The starting design is an 85-residue minibinder that lays its first helix and first strand against a LuxR family two-component transcriptional regulator from Actinomycetes.

Target sequence: MLPDTTATRIVVADDHTLLRDTLCETLQIEDDFTICGVAGDGEEVLAVASRVKPDIVLLDLDMPQHNPFRSVATMRALTPSPKIIIVTMHDRADIVRKLLDAGAVGYLSKNVSRQHLVTTIRSVRDGQSVIVVVSGGLSAGNDAGHTVVLSAREVEVLALAAEALSNRQIAKKLAITEGTVKRHLHNCFEKLGADSRMAAVRKAREAALLEPEKPYFTSA

Starting binder sequence: GKSALQKVLDILYRHLENFEEEGVASFLAIVSAPDPDGRRETYRFDADLDSGEFRLVQINEDDPDANYMELDMDPDAFRRLRASA

Backbone model:
């Protein structure tokens, strides 16, 4: 009689109780969502997910004593396997790729509006994978990790500059013009408050906009 | 059923509309969707809302040198692409 089989069953894992409760209230506005559990740490989310068997887990990265890569991989091994959307207060572009490799299918900042979260949940339920990273729009100046947002193209250009590629080499690798490379670098320098490539790379790493310095990759 | 590209453009447009209204300067989206046959296609969308430069790339994760599609466009061109898909 009741159409419970059409409701999307969601677990919310976040150690900030007030924020977690607010998120749950926000999601319950939607007629097709049901909150079937909550968790406040990494071990609790695994136990709750195993018990209630949700369709979706909204997983905060910064819970105490929490390894999100392990949590994602462990929950993906459950039967049935929940779909995992990362939701975090901070833009963590540096680890998004690794979380996707571990099995996450979505990533959002907690700062996005309700409509983005609802859209992402429905998209993931319908079999899509969705990552949305806001850049540039909420920055108020230069502050470590929280106020500088580079576009994805700006990050790509700056990462290649960090590998000591010339503007021509970057342009060739990204299939854009040298003029476009120069404009992206100019925007990076202005956004980061940097007066050189090395300063821009250093500031971007300090702000977690680039991966940390790492060994040379091999193609094997 | 909708193609993978149609599903991707629908998702991107919903986020784009909201980010435009909210005054966001730029965003990145990576969206993977299945076509009716179940085959998955992955797209990267870069939107610089201050400059009006949008870039849509169909990603070939197995061979980056052989990406299937890459389009630079303005917002009106993106809306036309969505409408025609």
């Amino acid at each position: 009689m009741l159409p419970d089989t059409t409701a999307t069953r969601i677990v919310v894992a976040d150690d900030h109780t007030l924020l977690r409760d607010t998120l749950c209230e926000t999601l319950q506005i939607e007629d097709d969502f049901t909150i079937c559990g909550v968790a406040g740490d990494g071990e609790e989310v695994l136990a709750v997910a195993s018990r209630v068997k949700p369709d979706i887990v909204l997983l905060d990265l910064d819970m105490p004593q929490h390894n999100p890569f392990r949590s994602v991989a462990t929950m993906r091994a459950l039967t049935p396997s929940p779909k995992i959307i990362i939701v975090t207060m901070h833009d963590r572009a540096d680890i998004v790729r690794k979380l996707l490799d571990a099995g996450a299918v979505g990533y959002l900042s907690k700062n996005v509006s309700r409509q983005h979260l609802v859209t992402t949940i429905r998209s993931v339920r319908d079999g899509q994978s969705v990552i949305v990273v806001v850049s540039g729009g909420l920055s108020a100046g230069n502050d470590a990790g929280h106020t500088v947002v580079l576009s994805a193209r700006e990050v790509e250009v700056l990462a290649l500059a960090a590998e000591a590629l010339s503007n021509r080499q970057i342009a060739k690798k990204l299939a854009i013009t040298e003029g476009t490379v120069k404009r992206h670098l100019h925007n990076c320098f202005e956004k980061l408050g940097a007066d050189s490539r090395m300063a821009a790379v250093r500031k971007a790493r300090e702000a977690a906009l680039l991966e940390p310095e790492k060994p040379y990759f091999t193609s094997a | 059923g909708k193609s993978a590209l149609q599903k991707v453009l629908d998702i991107l447009y919903r986020h784009l509309e909201n980010f435009e209204e909210e005054g966001v300067a730029s965003f990145l989206a990576i969206v993977s969707a299945p076509d009716p046959d179940g085959r998955r296609e992955t797209y990267r969308f870069d939107a610089d809302l201050d400059s009006g430069e949008f870039r849509l790339v169909q990603i070939n994760e197995d061979d980056p040198d052989a990406n299937y599609m890459e389009l630079d466009m303005d917002p009106d061109a993106f809306r036309r692409l969505r409408a025609s898909a």

From the binder's helix, His15 and Glu22 hydrogen-bond to the target, while Ile11, Arg14, Asn18 and Phe19 pack against it. The binder's strand pairs with the target strand running from Ser129 to Ser135. All structures and binding outcomes here are computer predictions, not measurements.

## Candidate 1: position 22

Problem: Binder Glu22 hydrogen-bonds to target Ser113 and His116. What happens with glycine in its place?

Solution: Predicted affinity falls sharply relative to the parent, meaning the best design so far. No reliable pose emerges. Glycine probably costs both the side-chain hydrogen bonds and some helix stability.

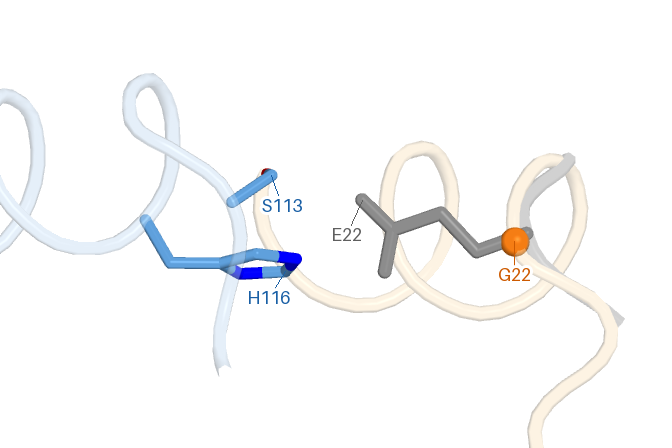
Glycine in place of Glu22 near target Ser113 and His116, with the old side chain gray, the new residue orange and target residues blue. Here and below, any dashes link polar atoms that lie close in one sampled model; some don't hold up in repeat predictions, and the text doesn't count them.

## Candidate 2: position 40

Problem: Arg40, on the binder's second strand, hydrogen-bonds to the backbone of target Gly127. How does histidine fare there?

Solution: Predicted affinity decreases. The binder shifts, and histidine only grazes Gly127, perhaps because it lacks arginine's reach.

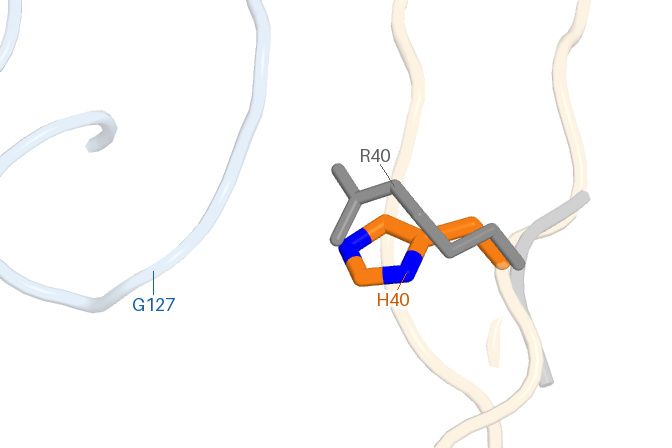
Histidine in place of Arg40, with target Gly127.

## Candidate 3: position 25

Problem: Ala25 sits in a binder loop without lasting target contact. What does serine in its place do?

Solution: Predicted affinity is essentially unchanged, so the parent stays. In a shifted pose, serine brushes target Gly137 and Ser139, apparently too lightly to matter.

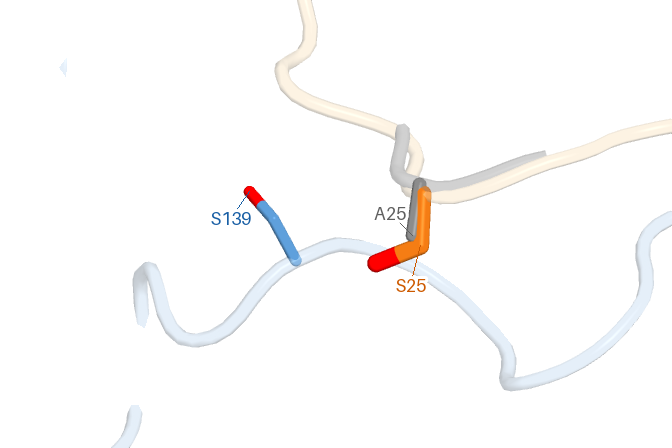
Serine in place of Ala25, with target Ser139.

## Candidate 4: position 32

Problem: Ser32, on the binder's first strand, shares a backbone hydrogen bond with target Ser129. What if aspartate takes its place?

Solution: The calculation disfavors it and yields no dependable pose. Aspartate has the same backbone atoms but is a poor strand former, which may unsettle the pairing.

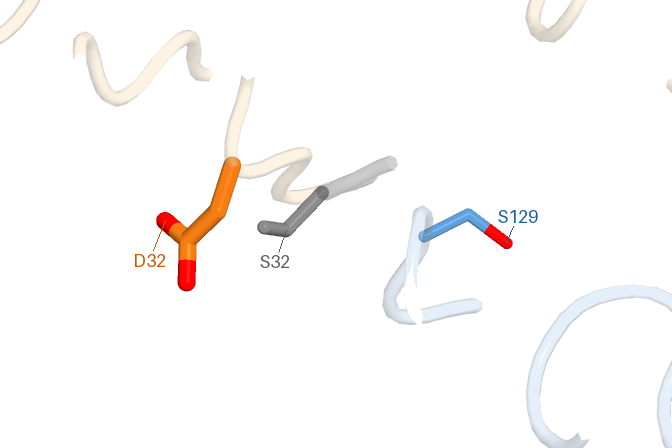
Aspartate in place of Ser32, with target Ser129.

## Candidate 5: positions 27 and 46

Problem: On the binder's strands, Phe27 rests against target Val134 and Asp46 skims target Ala152. What follows from tyrosine in place of Phe27 and asparagine in place of Asp46?

Solution: Predicted affinity is lower. The pose moves, and neither new residue keeps a steady contact. Lost packing at Val134 may contribute, but this pair cannot show which change is responsible.

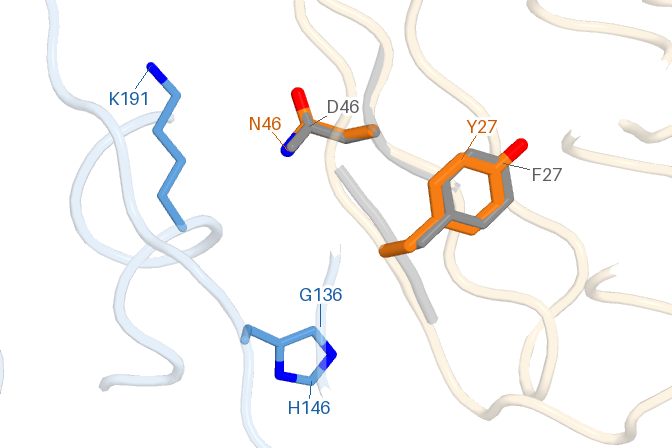
Tyrosine in place of Phe27 and asparagine in place of Asp46, with target Gly136, His146 and Lys191.

## Candidate 6: position 27

Problem: What about tyrosine in place of binder Phe27 alone, at the contact with target Val134?

Solution: Predicted affinity falls steeply, and the binder's placement becomes uncertain. The added hydroxyl may be unwelcome beside nonpolar valine. The contacts do not explain why the loss is milder alongside binder Asn46.

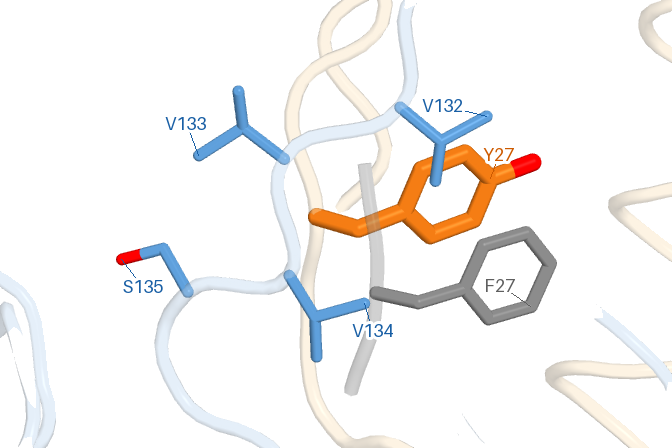
Tyrosine in place of Phe27, with target Val132 through Ser135.

## Candidate 7: positions 15 and 28

Problem: Binder His15 hydrogen-bonds to target His116 and packs against it, Thr119 and Val132. Binder Leu28 pairs its backbone with target Val133. How do asparagine in place of His15 and isoleucine in place of Leu28 fare?

Solution: The pair is strongly disfavored by the calculation, with no trustworthy pose. Asparagine may be too small to reproduce histidine's packing, though isoleucine could also contribute.

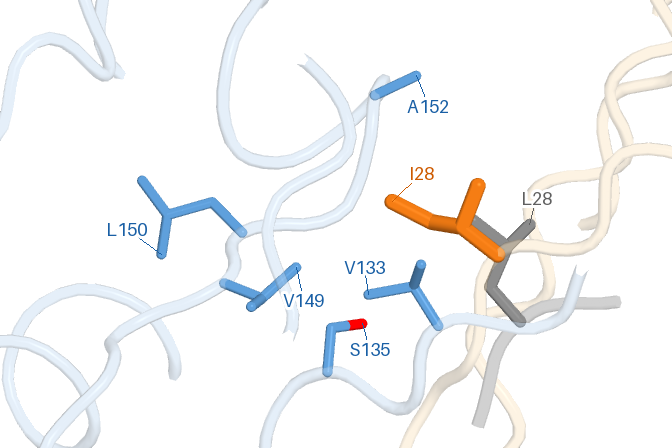
Isoleucine in place of Leu28, with target residues including Val133 and Ser135.

## Candidate 8: position 15

Problem: Binder His15 lies against target His116, Thr119 and Val132. What does phenylalanine do in its place?

Solution: Predicted affinity decreases, and the pose is unresolved. Phenylalanine offers a ring without hydrogen-bonding nitrogens, suggesting that the bond to His116 matters alongside packing.

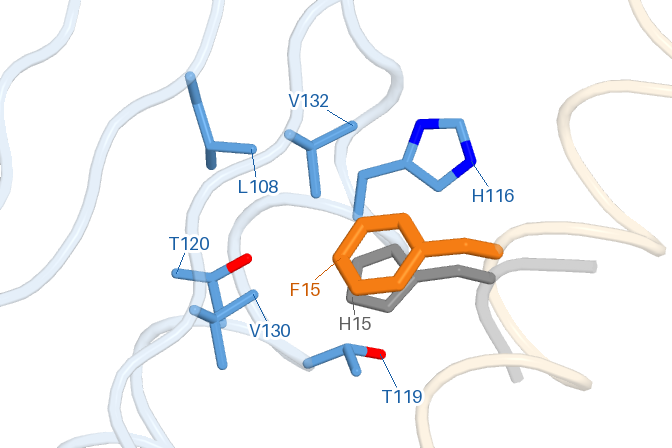
Phenylalanine in place of His15, with target residues including His116, Thr119 and Val132.

## Candidate 9: positions 15 and 18

Problem: Binder His15 and Asn18 both touch target His116. What comes of leucine in place of His15 and serine in place of Asn18?

Solution: Predicted affinity is far lower, and no convincing pose appears. Leucine cannot make histidine's hydrogen bond, and serine offers less packing surface than asparagine; either could contribute.

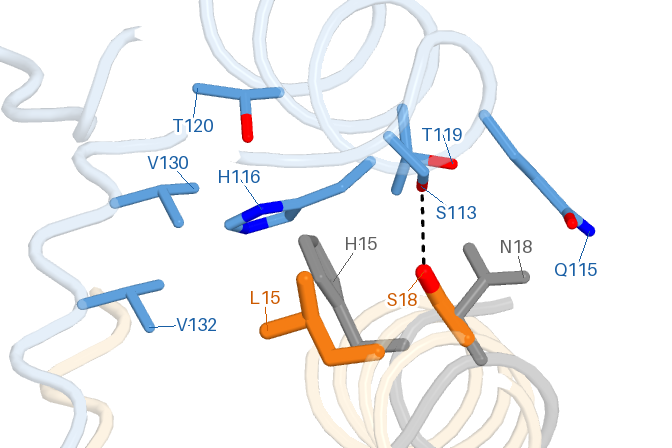
Leucine in place of His15 and serine in place of Asn18, with target residues including Gln115, His116 and Thr119.

## Candidate 10: position 18

Problem: Asn18, on the binder's helix, leans against target His116. What happens with leucine in its place?

Solution: Predicted affinity rises, and this candidate becomes the parent. In an adjusted pose, leucine packs against target Gln115 as well as His116. It probably covers the carbon-rich parts of these polar side chains, and it generally suits a helix better than asparagine.

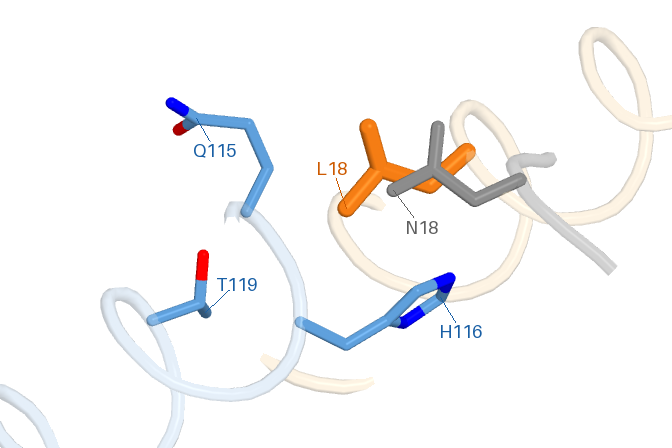
Leucine in place of Asn18, with target Gln115, His116 and Thr119.

## Candidate 11: positions 32 and 70

Problem: Binder Ser32 pairs with target Ser129, while Glu70, on the binder's fourth strand, has no regular target contact. How do glutamate in place of Ser32 and leucine in place of Glu70 fare?

Solution: Predicted affinity falls. Glu32 keeps the backbone bond and adds a hydrogen bond to Ser129. As the pose shifts, binder His15 trades target Thr119 for Val130, binder Glu22 gains contact with target Ser113, and binder Ile11 loses target Ser123. The losses may outweigh the gains, but neither change is tested alone.

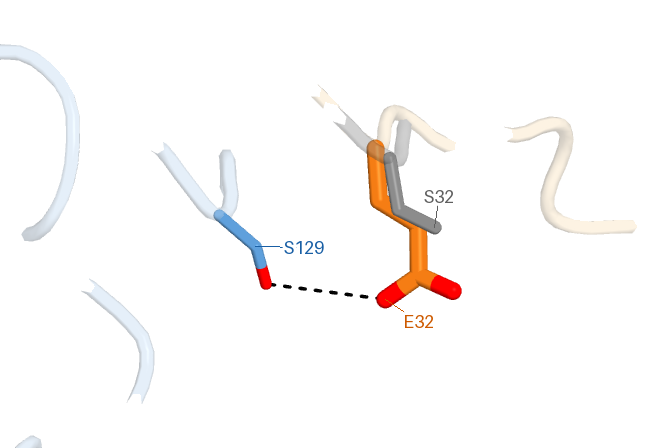
Glutamate in place of Ser32, with target Ser129.

## Candidate 12: positions 11 and 29

Problem: In the parent, helix residue Ile11 packs against target Ser123 and Gln128, while strand residue Ala29 just reaches target Ile131 and Val132. What follows from valine in place of Ile11 and isoleucine in place of Ala29?

Solution: Predicted affinity increases, and both changes carry forward. The binder resettles with its Val11 against target Gln128 and Val130, its Ile29 against target Val132, and its Val31 newly against target Gln128. Branched nonpolar side chains plausibly suit the target's valine-rich strand, although the credit cannot be divided.

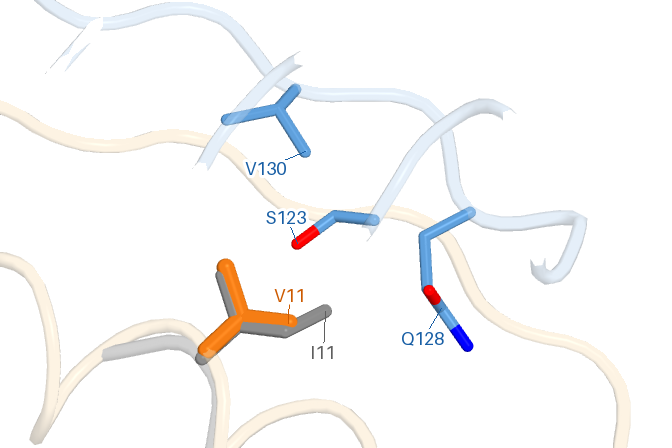
Valine in place of Ile11, with target Ser123, Gln128 and Val130.

## Candidate 13: position 22

Problem: The parent's Glu22 still hydrogen-bonds to target Ser113 and His116. What does arginine do in its place?

Solution: Predicted affinity decreases greatly, leaving no clear pose. Arginine is longer, positive and a hydrogen-bond donor. Together with the glycine result, this suggests that the site needs an acceptor of glutamate's reach.

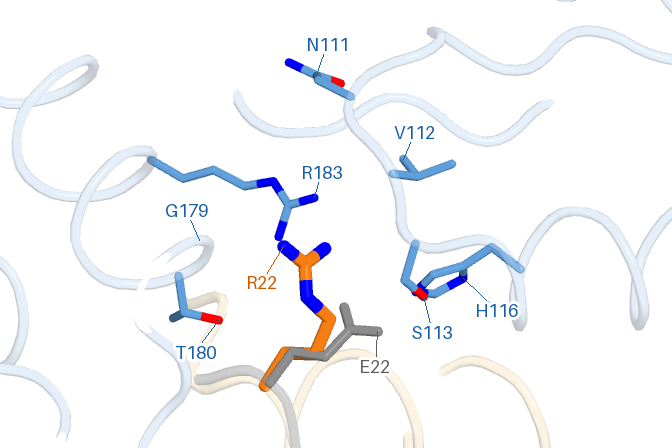
Arginine in place of Glu22, with target residues including Ser113, His116 and Arg183.

## Candidate 14: positions 33 and 50

Problem: Ala33, on the binder's first strand, lightly touches target Gln128; binder loop residue Asp50 has no consistent contact. What about isoleucine in place of Ala33 and lysine in place of Asp50?

Solution: The calculation disfavors the pair. Ile33 packs against Gln128, but the pose moves and binder Val11 and Val31 lose that same partner. Lys50 finds no steady partner. The new packing may simply displace the old, though the charge reversal could also matter.

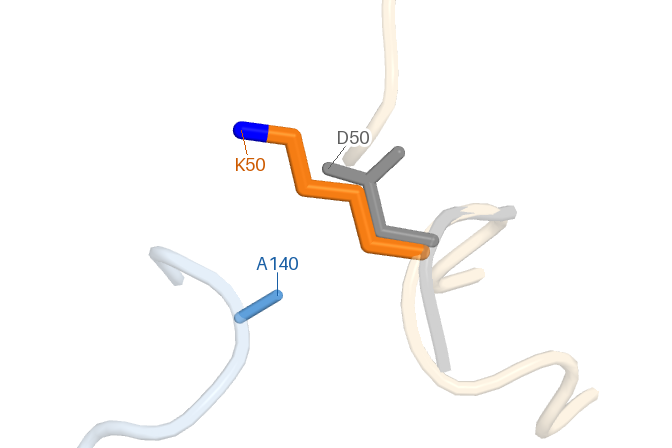
Lysine in place of Asp50, with target Ala140.

## Candidate 15: position 26

Problem: Ser26, on the binder's first strand, pairs its backbone with target Ser135. What if proline takes its place?

Solution: Predicted affinity is lower. Proline only brushes target Val133 and Ser135, although the shifted pose brings binder Phe27 against target Val134. Proline's constrained backbone and missing amide hydrogen probably break the pairing here.

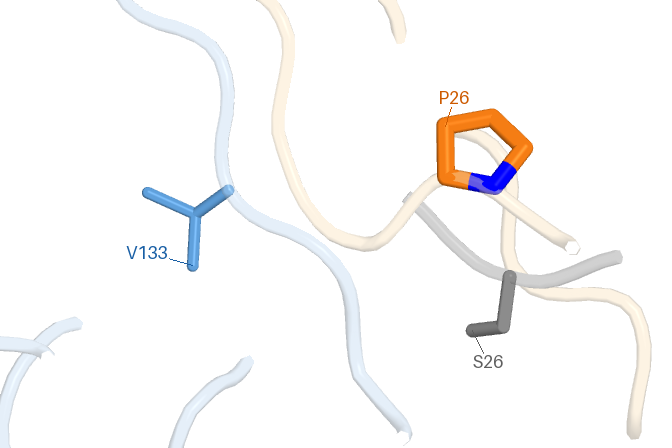
Proline in place of Ser26, with target Val133.

## Candidate 16: positions 39 and 68

Problem: Arg39 and Tyr68, on the binder's second and fourth strands, make no sustained target contact. How do asparagine in place of Arg39 and isoleucine in place of Tyr68 fare?

Solution: Predicted affinity is higher, and both changes are kept. Neither new residue steadily touches the target, but the pose shifts and binder Ser26 gains a hydrogen bond to target Ser135. The effect seems indirect, and the contacts do not reveal which change causes it.

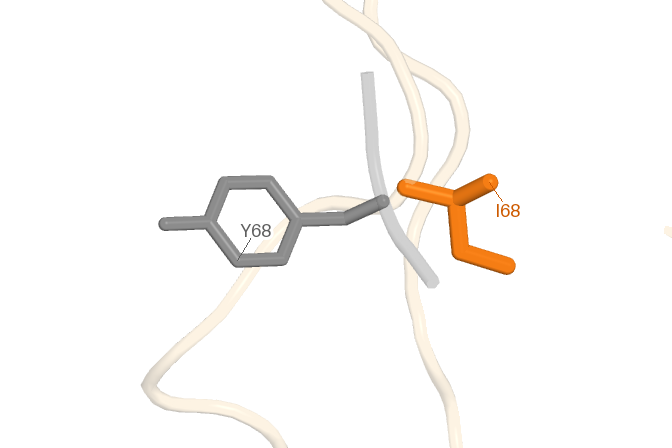
Isoleucine in place of Tyr68, with no target residue near enough to draw.

## The resulting design

Candidate 16 is the best overall, with predicted affinity far higher than the starting design's and a confidently modelled interface. It carries valine in place of Ile11, leucine in place of Asn18, isoleucine in place of Ala29, asparagine in place of Arg39 and isoleucine in place of Tyr68.

Final binder sequence: GKSALQKVLDVLYRHLELFEEEGVASFLIIVSAPDPDGNRETYRFDADLDSGEFRLVQINEDDPDANIMELDMDPDAFRRLRASA

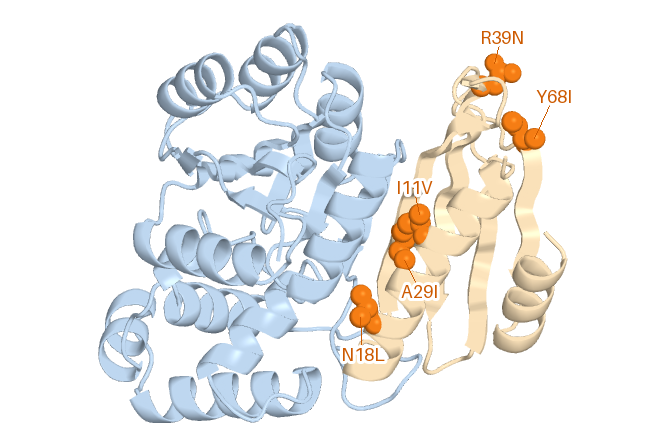
The final complex, with the target pale blue, the binder pale orange and side chains that differ from the start as orange spheres.

## What this target wants

The predictions favor a binder helix that combines specific hydrogen bonds with nonpolar packing. Binder His15 supplies a polar ring against target His116, and binder Glu22 an acceptor for target Ser113 and His116. Around them, the binder's Leu18 covers target Gln115 and His116, its Phe19 reaches target Val132 and Val134, and its Arg14 rests on target Thr119.

They also favor unbroken backbone pairing from binder positions 26, 28, 30 and 32 to target Ser135, Val133, Ile131 and Ser129, with the long binder Arg40 reaching target Gly127. The binder's branched, nonpolar Val11 and Ile29 are favored as a pair, as are its Asn39 and Ile68 outside the interface.

The calculation disfavors stripping hydrogen-bonding groups from binder positions 15 or 22, reversing the charge at 22, adding a hydroxyl at 27, shortening 40 to histidine, and placing proline at 26 or aspartate at 32. A new contact is best judged alongside whatever the rest of the interface gives up.